# A nanobody against S-adenosylmethionine decarboxylase

Target, S-adenosylmethionine decarboxylase from the Parcubacteria group: MSHPLSFQDQWGKSAAIDLHDCEHDRVNNKELLENFVKEVIEVVNMQAHGPCHIDRFGAGNLEGYSAIQFIETSSITVHLDEVANRAYIDIFSCKDFDANVALEFCQKYFGAKTTKMTVLDR

Starting nanobody: EVQLVESGGGLVQPGGSLTLSCAASGSSISKAFMAWYRQAPGKKRELVAGITSSGFALYMDSVKGRFTISRDNAKNSVYLQMNSLRAEDTAVYYCAALDNRRRPTTYWGQGTLVTVSS

Here is the predicted structure of the unmutated complex.
Amino acid sequence: MSHPLSFQDQWGKSAAIDLHDCEHDRVNNKELLENFVKEVIEVVNMQAHGPCHIDRFGAGNLEGYSAIQFIETSSITVHLDEVANRAYIDIFSCKDFDANVALEFCQKYFGAKTTKMTVLDR
Amino acid sequence: EVQLVESGGGLVQPGGSLTLSCAASGSSISKAFMAWYRQAPGKKRELVAGITSSGFALYMDSVKGRFTISRDNAKNSVYLQMNSLRAEDTAVYYCAALDNRRRPTTYWGQGTLVTVSS
């Protein structure tokens, strides 16, 4: 360990998942987004802390549904871009999880043709 | 608390088929993510297939199109249909239940051996 202020012990993990070319009818629906949050928590083996907050906001082409869910080990956030048929999911947890399984679930759930994922040690 | 018991493993020739079963007891699996993992000698345990509480199925790339995971919540059971088996599918297969309703916990079965060999 190379210097005295280094935080080299991993506190947690973040997976930033970008989905492109999603099925339109799956990224414009509040109920489907609410269900996504419930199921992704199952996939990553986490526990919800309190209610899922879902709202629709934004202007013009940026208007869409977003969700934030506290979990016992941090948070999951989702932003849906229904004009561009994209979805952006952040899974942030101090408990480990299988990011590749989460990515496959997210891709199948929203019907994305292509994906990008960045995993960060936190 | 859930107990998982796998069955259906055995010796099969390449190109053959097997159905693995996982019977759960102690608690209902209806709200759990259920999965099959496998571990070949000298390798890490890897996810093969998973299925959500609502029936949404996920597969590792090497088994897509050949394996099918399913669940029957009324029988408290999960299945893995394995078709077009290959030598590289030889492994001990484990059923797992991921229960996240209170404290996230993974429950494992004892494993069932699948050997694909001529």

The site spans two helices and a loop. The binder's CDR2 meets target Glu39 and Glu42 on one helix and Glu104, Phe105 and Lys108 on the other, while CDR3 follows the target loop from Asn45 to Gln47. Numbering is sequential along each chain, without an antibody scheme. Every structure, gain, loss and neutral effect here is computed rather than measured.

## CDR2 and the acidic helix

The first mutant changes binder Ser54, which hydrogen-bonds to target Glu39, to Gly. Where this mutation is made, predicted affinity climbs, and the mutant becomes the running best. Gly54 only grazes Glu39, but binder Thr52 now packs against that glutamate, while some CDR3 contacts lapse. Glycine may let the turn settle more comfortably.

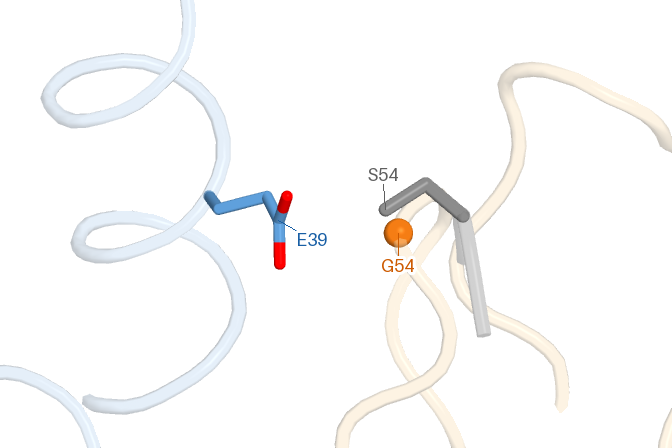
Ser54 to Gly beside Glu39, with the old side chain gray, the new residue orange and the target blue. Here and below, any dashes link polar atoms that lie close in one sampled model; the text follows the consensus of the predictions, so the two can differ.

Ser53 to Tyr replaces a residue that hydrogen-bonds to target Glu42 through both backbone and hydroxyl. If you make this mutation, predicted binding goes down sharply. No reliable pose emerges; perhaps the rigid ring cannot put its hydroxyl where serine's sits.

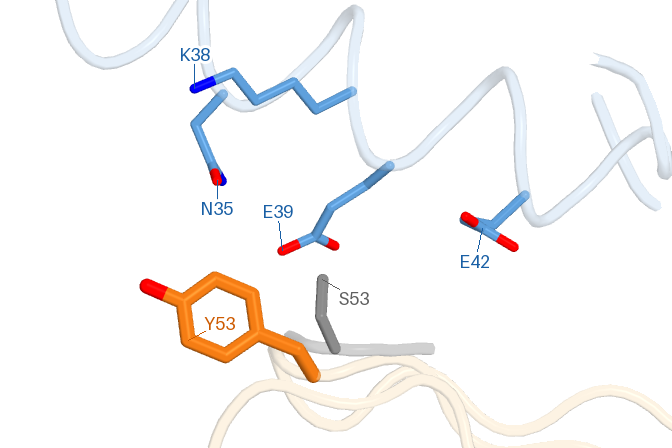
Ser53 to Tyr, with target Lys38, Glu39 and Glu42.

Thr52 to Arg alters a residue that hydrogen-bonds to target Glu39 and rests against it and Glu42. Provided Arg52 is present, the modelled hold loosens greatly. The binder's placement becomes uncertain. Despite its complementary charge, arginine is probably too long for this space.

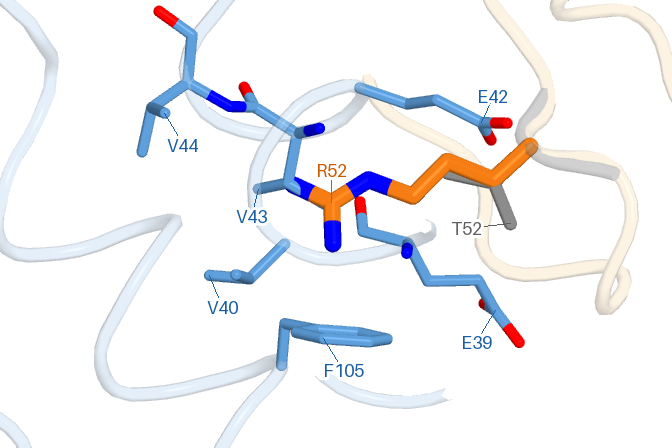
Thr52 to Arg, overlaid on the earlier pose, with target Glu39, Glu42 and Phe105.

Ser53 to Asp exchanges the hydroxyl bonded to target Glu42 for a carboxylate. Where this exchange is made, computed affinity falls steeply. There is no dependable pose, plausibly because aspartate cannot donate that hydrogen bond and faces a like charge.

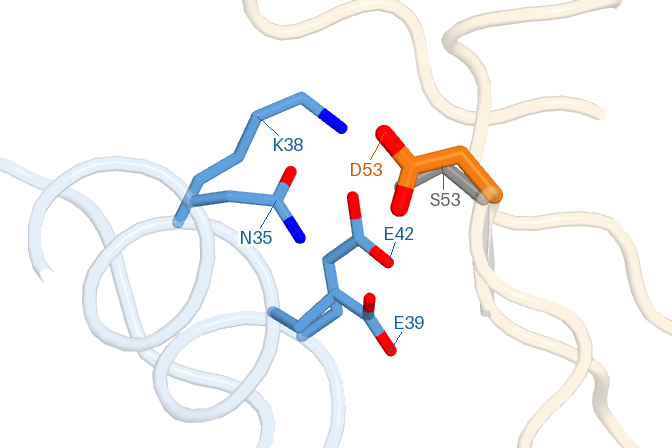
Ser53 to Asp, overlaid on the earlier pose, with target Glu39 and Glu42.

## CDR3 and CDR2 along the loop and helix

Pro104 to Arg changes a CDR3 residue that lies against target Gln47. If you make this mutation, predicted binding stays about level, and proline is kept. Arginine hydrogen-bonds to target Asn45 and, through its backbone, Gln47, but repulsion from nearby target Lys95 may cancel the benefit.

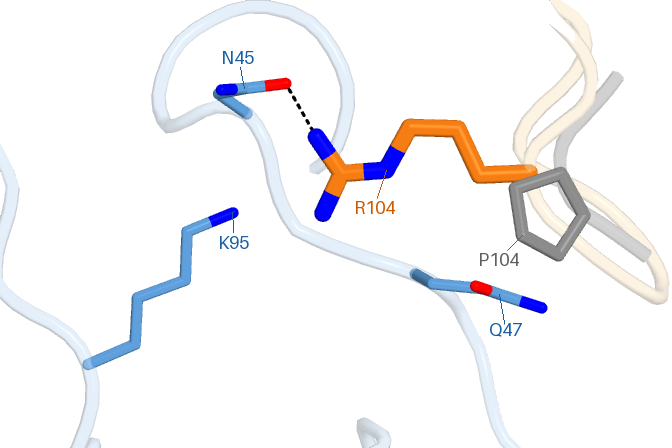
Pro104 to Arg, with target Asn45, Gln47 and Lys95.

Thr52 to Gly removes the side chain touching target Glu39 and Glu42. Provided Gly52 is present, the expected hold weakens severely. The complex has no trustworthy arrangement. Together with the arginine mutant, this suggests a need for threonine's compact shape and hydroxyl.

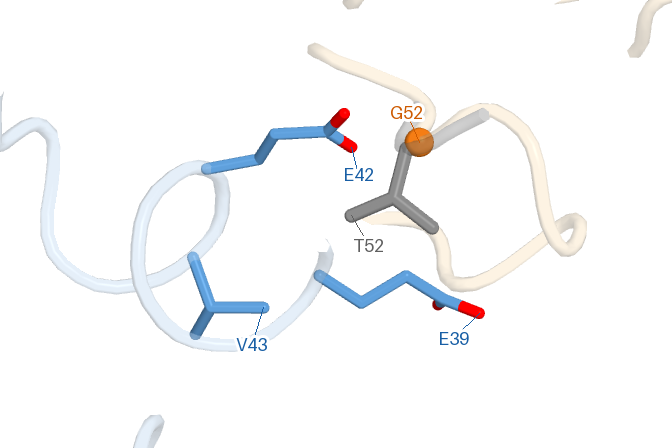
Thr52 to Gly, overlaid on the earlier pose, with target Glu39, Glu42 and Val43.

Ser53 to Arg puts a long cation in place of the hydroxyl partnering target Glu42. Where this mutation is made, predicted affinity is roughly preserved, and serine stays. Arginine keeps the backbone bond, forms a salt bridge with Glu42 and leans on target Glu39, though it approaches positively charged target Lys38. Still satisfying Glu42 probably makes it tolerable.

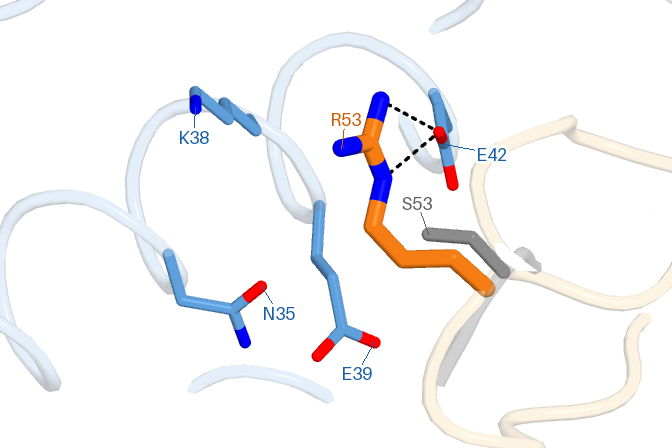
Ser53 to Arg, with target Lys38, Glu39 and Glu42.

In CDR3, Asn100 to Arg replaces an amide hydrogen-bonded to the backbone of target Met46. If you make this mutation, computed binding goes down. Arginine rests against target Gln47 instead, apparently a poor substitute for that bond.

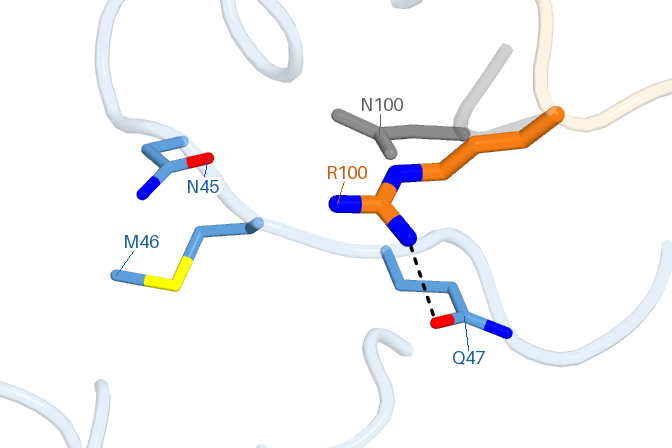
Binder Asn100 to Arg, with target Asn45, Met46 and Gln47.

## The surface around target Phe105

Leu58 to Phe enlarges a CDR2 residue that, in the running best, only brushes target Val43. Provided Phe58 is present, the predicted hold tightens greatly, making this the running best. The ring packs against target Val43, Glu104, Phe105 and Lys108, probably filling a hollow lined partly by the charged residues' carbon chains. Binder Asp61 gains a salt bridge with target Lys108 but nears the acidic Glu104, and binder Asn100 adds a backbone bond to target Gln47.

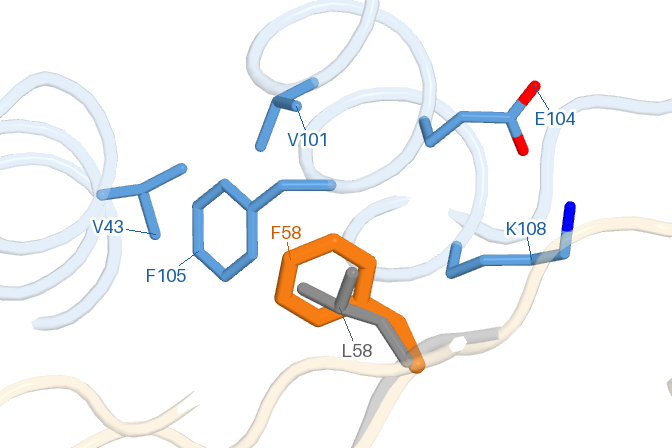
Leu58 to Phe, with the old binder overlaid on the new pose, near target Val43, Glu104, Phe105 and Lys108.

Phe58 to Ser takes that ring away from target Val43, Glu104, Phe105 and Lys108. Where this mutation is made, modelled affinity drops sharply. Serine scarcely reaches target Val101, the binder shifts, and its Phe33 and Leu47 lose hydrophobic contacts. The ring seems to help seat the surrounding interface.

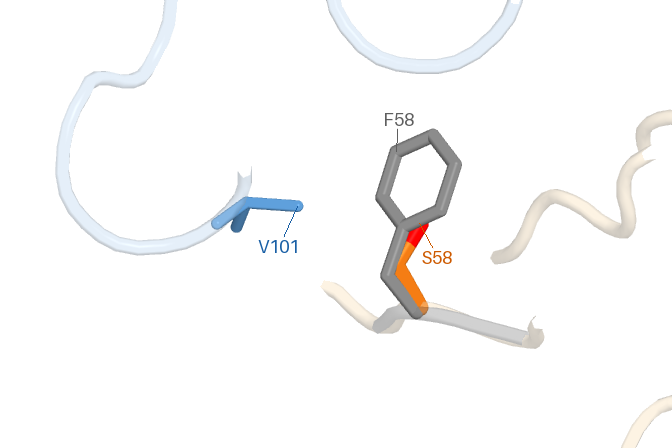
Phe58 to Ser, with the old binder overlaid on the new pose, near target Val101.

Phe56 to Val shrinks a CDR2 side chain lying against target Phe105, Lys108 and Tyr109. If you make this mutation, predicted binding goes up, and Val56 joins the running best. Valine still touches Phe105 and Tyr109. Binder Thr52 reaches target Phe105, binder Met60 meets target Val101, and the Gly54 backbone bonds to target Glu39, although the Asp61 salt bridge and some CDR3 bonds to target Gln47 disappear. The smaller residue may let its neighbors approach more closely.

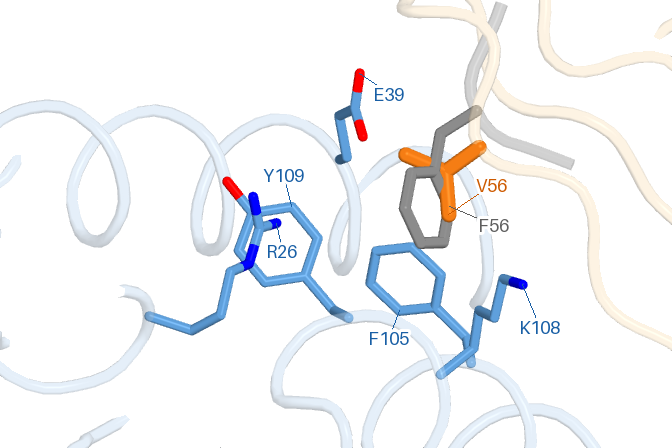
Phe56 to Val, with target Phe105, Lys108 and Tyr109.

Phe58 to Met replaces a ring now contacting target Val43, Val101, Glu104, Phe105 and Lys108. Provided Met58 is present, the computed hold loosens considerably. Methionine keeps Val43, Glu104 and Phe105 but misses the others, and binder Leu47, Gly54 and Val56 also lose contacts. A flexible chain probably fills the hollow less well than a flat ring.

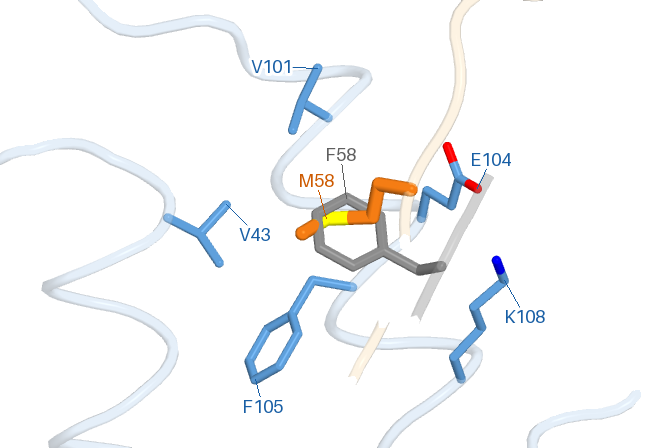
Phe58 to Met, with target Val43, Val101, Glu104, Phe105 and Lys108.

## CDR1 and CDR2 across the helices

Ser53 to Asn offers target Glu42 an amide in place of its hydroxyl partner. Where this mutation is made, predicted affinity plunges. No convincing pose results. Since asparagine is neutral, hydrogen-bond geometry likely matters here as well as charge.

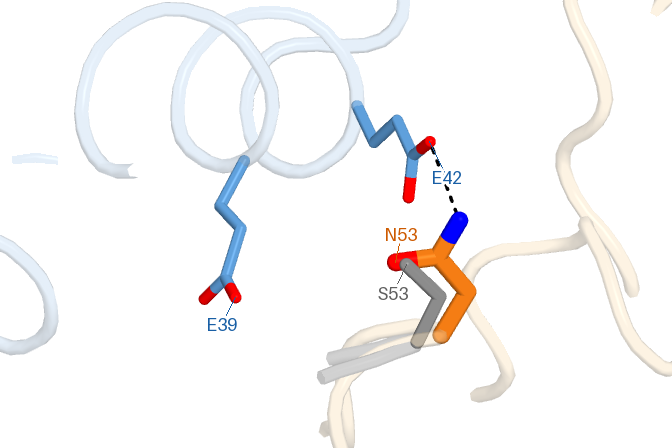
Ser53 to Asn, with target Glu39 and Glu42.

Lys31 to Asp reverses a CDR1 charge in marginal contact with target Glu42. If you make this mutation, expected binding essentially stays put, and lysine is retained. Aspartate is similarly remote, suggesting that this position contributes little.

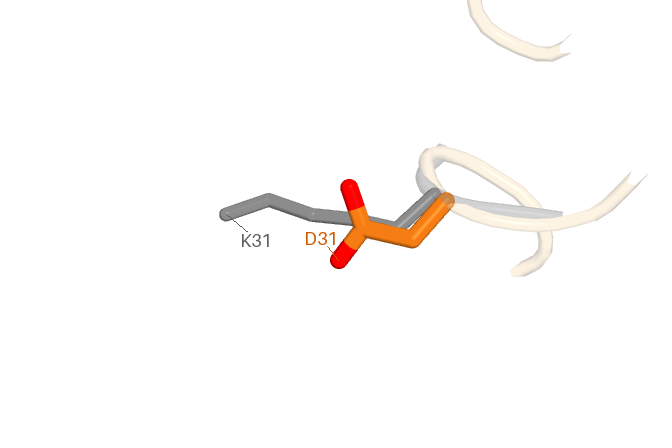
Lys31 to Asp, with no target residue near enough to draw.

Phe58 to Tyr adds a hydroxyl to the ring nestled among target Val43, Val101, Phe105 and their neighbors. Provided Tyr58 is present, the modelled hold weakens drastically. The binder cannot be placed reliably; the hollow may lack either room or a partner for the hydroxyl.

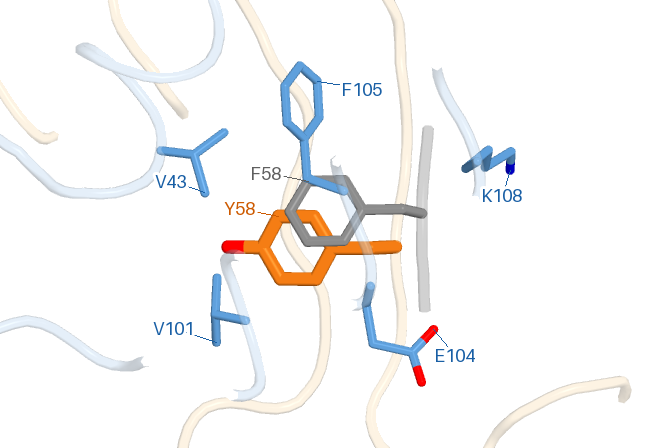
Phe58 to Tyr, with target Val43, Val101 and Phe105.

## CDR3 and the target backbone

Binder Asn100 to Met replaces a residue that hydrogen-bonds to the backbones of target Ile41 and Met46 and packs against the latter. Where this mutation is made, computed affinity falls a long way. The pose is left in doubt, plausibly because methionine cannot supply the amide's bonds.

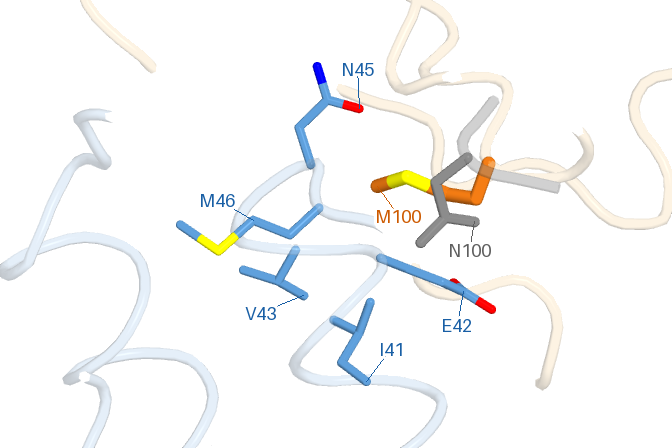
Binder Asn100 to Met, overlaid on the earlier pose, with target Ile41 and Met46.

Asn100 to Lys presents those same target backbone groups with an amine on a longer chain. If you make this mutation, predicted binding goes down steeply. Lysine only skims target Ile41, Met46 and Gln47, and binder Arg102 and Pro104 lose loop contacts. As with arginine, a hydrogen-bond donor seems insufficient without asparagine's short reach.

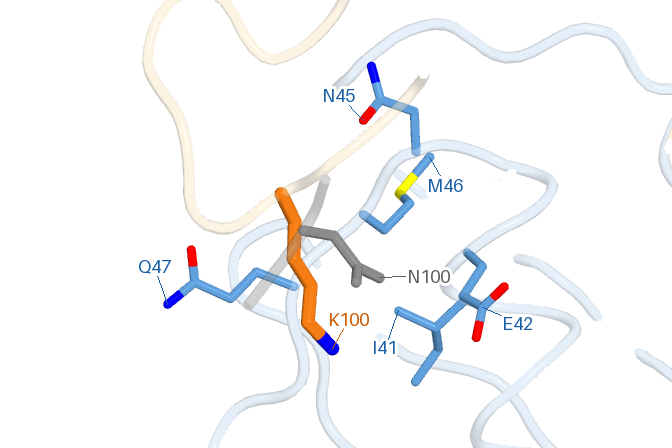
Binder Asn100 to Lys, with target Ile41, Met46 and Gln47.

## The CDR2 turn

Gly54 to Asn adds a side chain where the binder backbone bonds to target Glu39. Provided Asn54 is present, the predicted hold loosens. Asparagine hydrogen-bonds to Glu39 and packs against it, but binder Val56 loses target Tyr109 and binder Met60 loses target Val101. Like serine, it may keep the turn from settling.

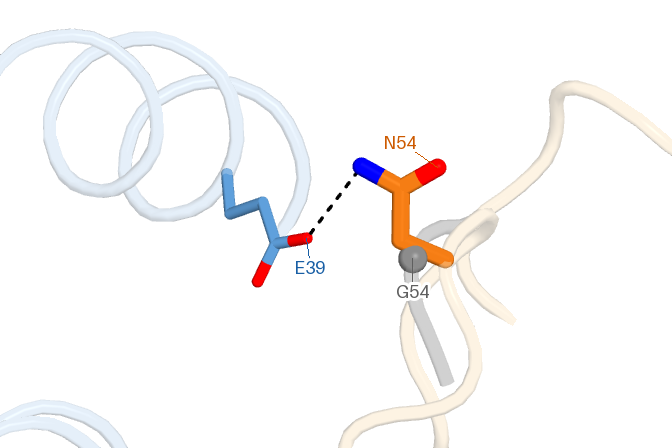
Gly54 to Asn, with target Glu39.

Val56 to Lys puts a charge where valine touches target Phe105 and Tyr109. Where this mutation is made, modelled affinity drops heavily. No credible pose is found. A long cation probably suits neither this aromatic patch nor nearby target Lys108.

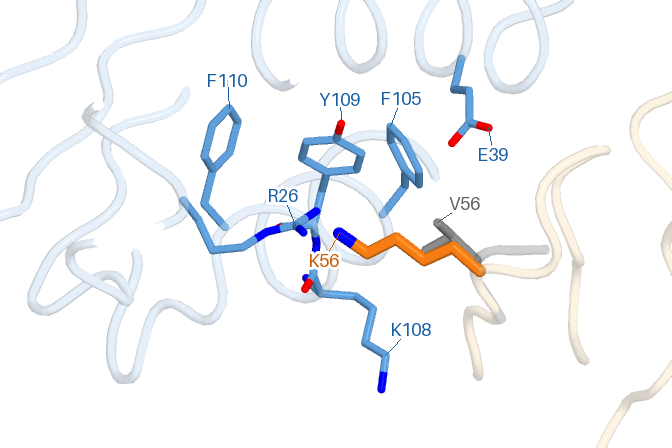
Val56 to Lys, overlaid on the earlier pose, with target Phe105, Lys108 and Tyr109.

## The whole interface

The best design carries Ser54 to Gly, Phe56 to Val and Leu58 to Phe. Its interface is confidently modelled, and its predicted binding is far better than the starting nanobody's.

Final nanobody: EVQLVESGGGLVQPGGSLTLSCAASGSSISKAFMAWYRQAPGKKRELVAGITSGGVAFYMDSVKGRFTISRDNAKNSVYLQMNSLRAEDTAVYYCAALDNRRRPTTYWGQGTLVTVSS

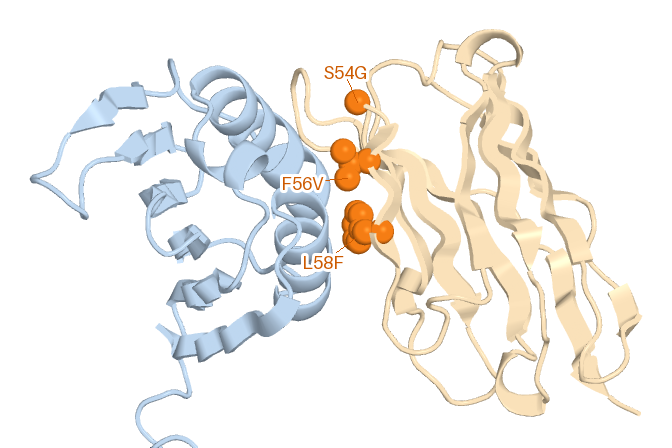
The final complex, with the target pale blue, the binder pale orange and the side chains that differ from the start as orange spheres.

The predictions favor phenylalanine at binder position 58, against target Val43, Val101 and Phe105, supported by a compact hydrophobic residue at 56 and glycine at 54. They also favor short hydrogen-bonding side chains on the binder: Thr52 for target Glu39, Ser53 for target Glu42, and Asn100 for the target backbone at Ile41 and Met46. Arginine at binder position 53 or 104 and aspartate at 31 are tolerated without clear gain.

They argue against serine, methionine or tyrosine at 58, lysine at 56, asparagine at 54, and tyrosine, aspartate or asparagine at 53. They likewise disfavor removing or greatly enlarging the side chain at 52, and putting longer chains at 100. Even opposite the target's glutamates, fit appears to matter more than added positive charge.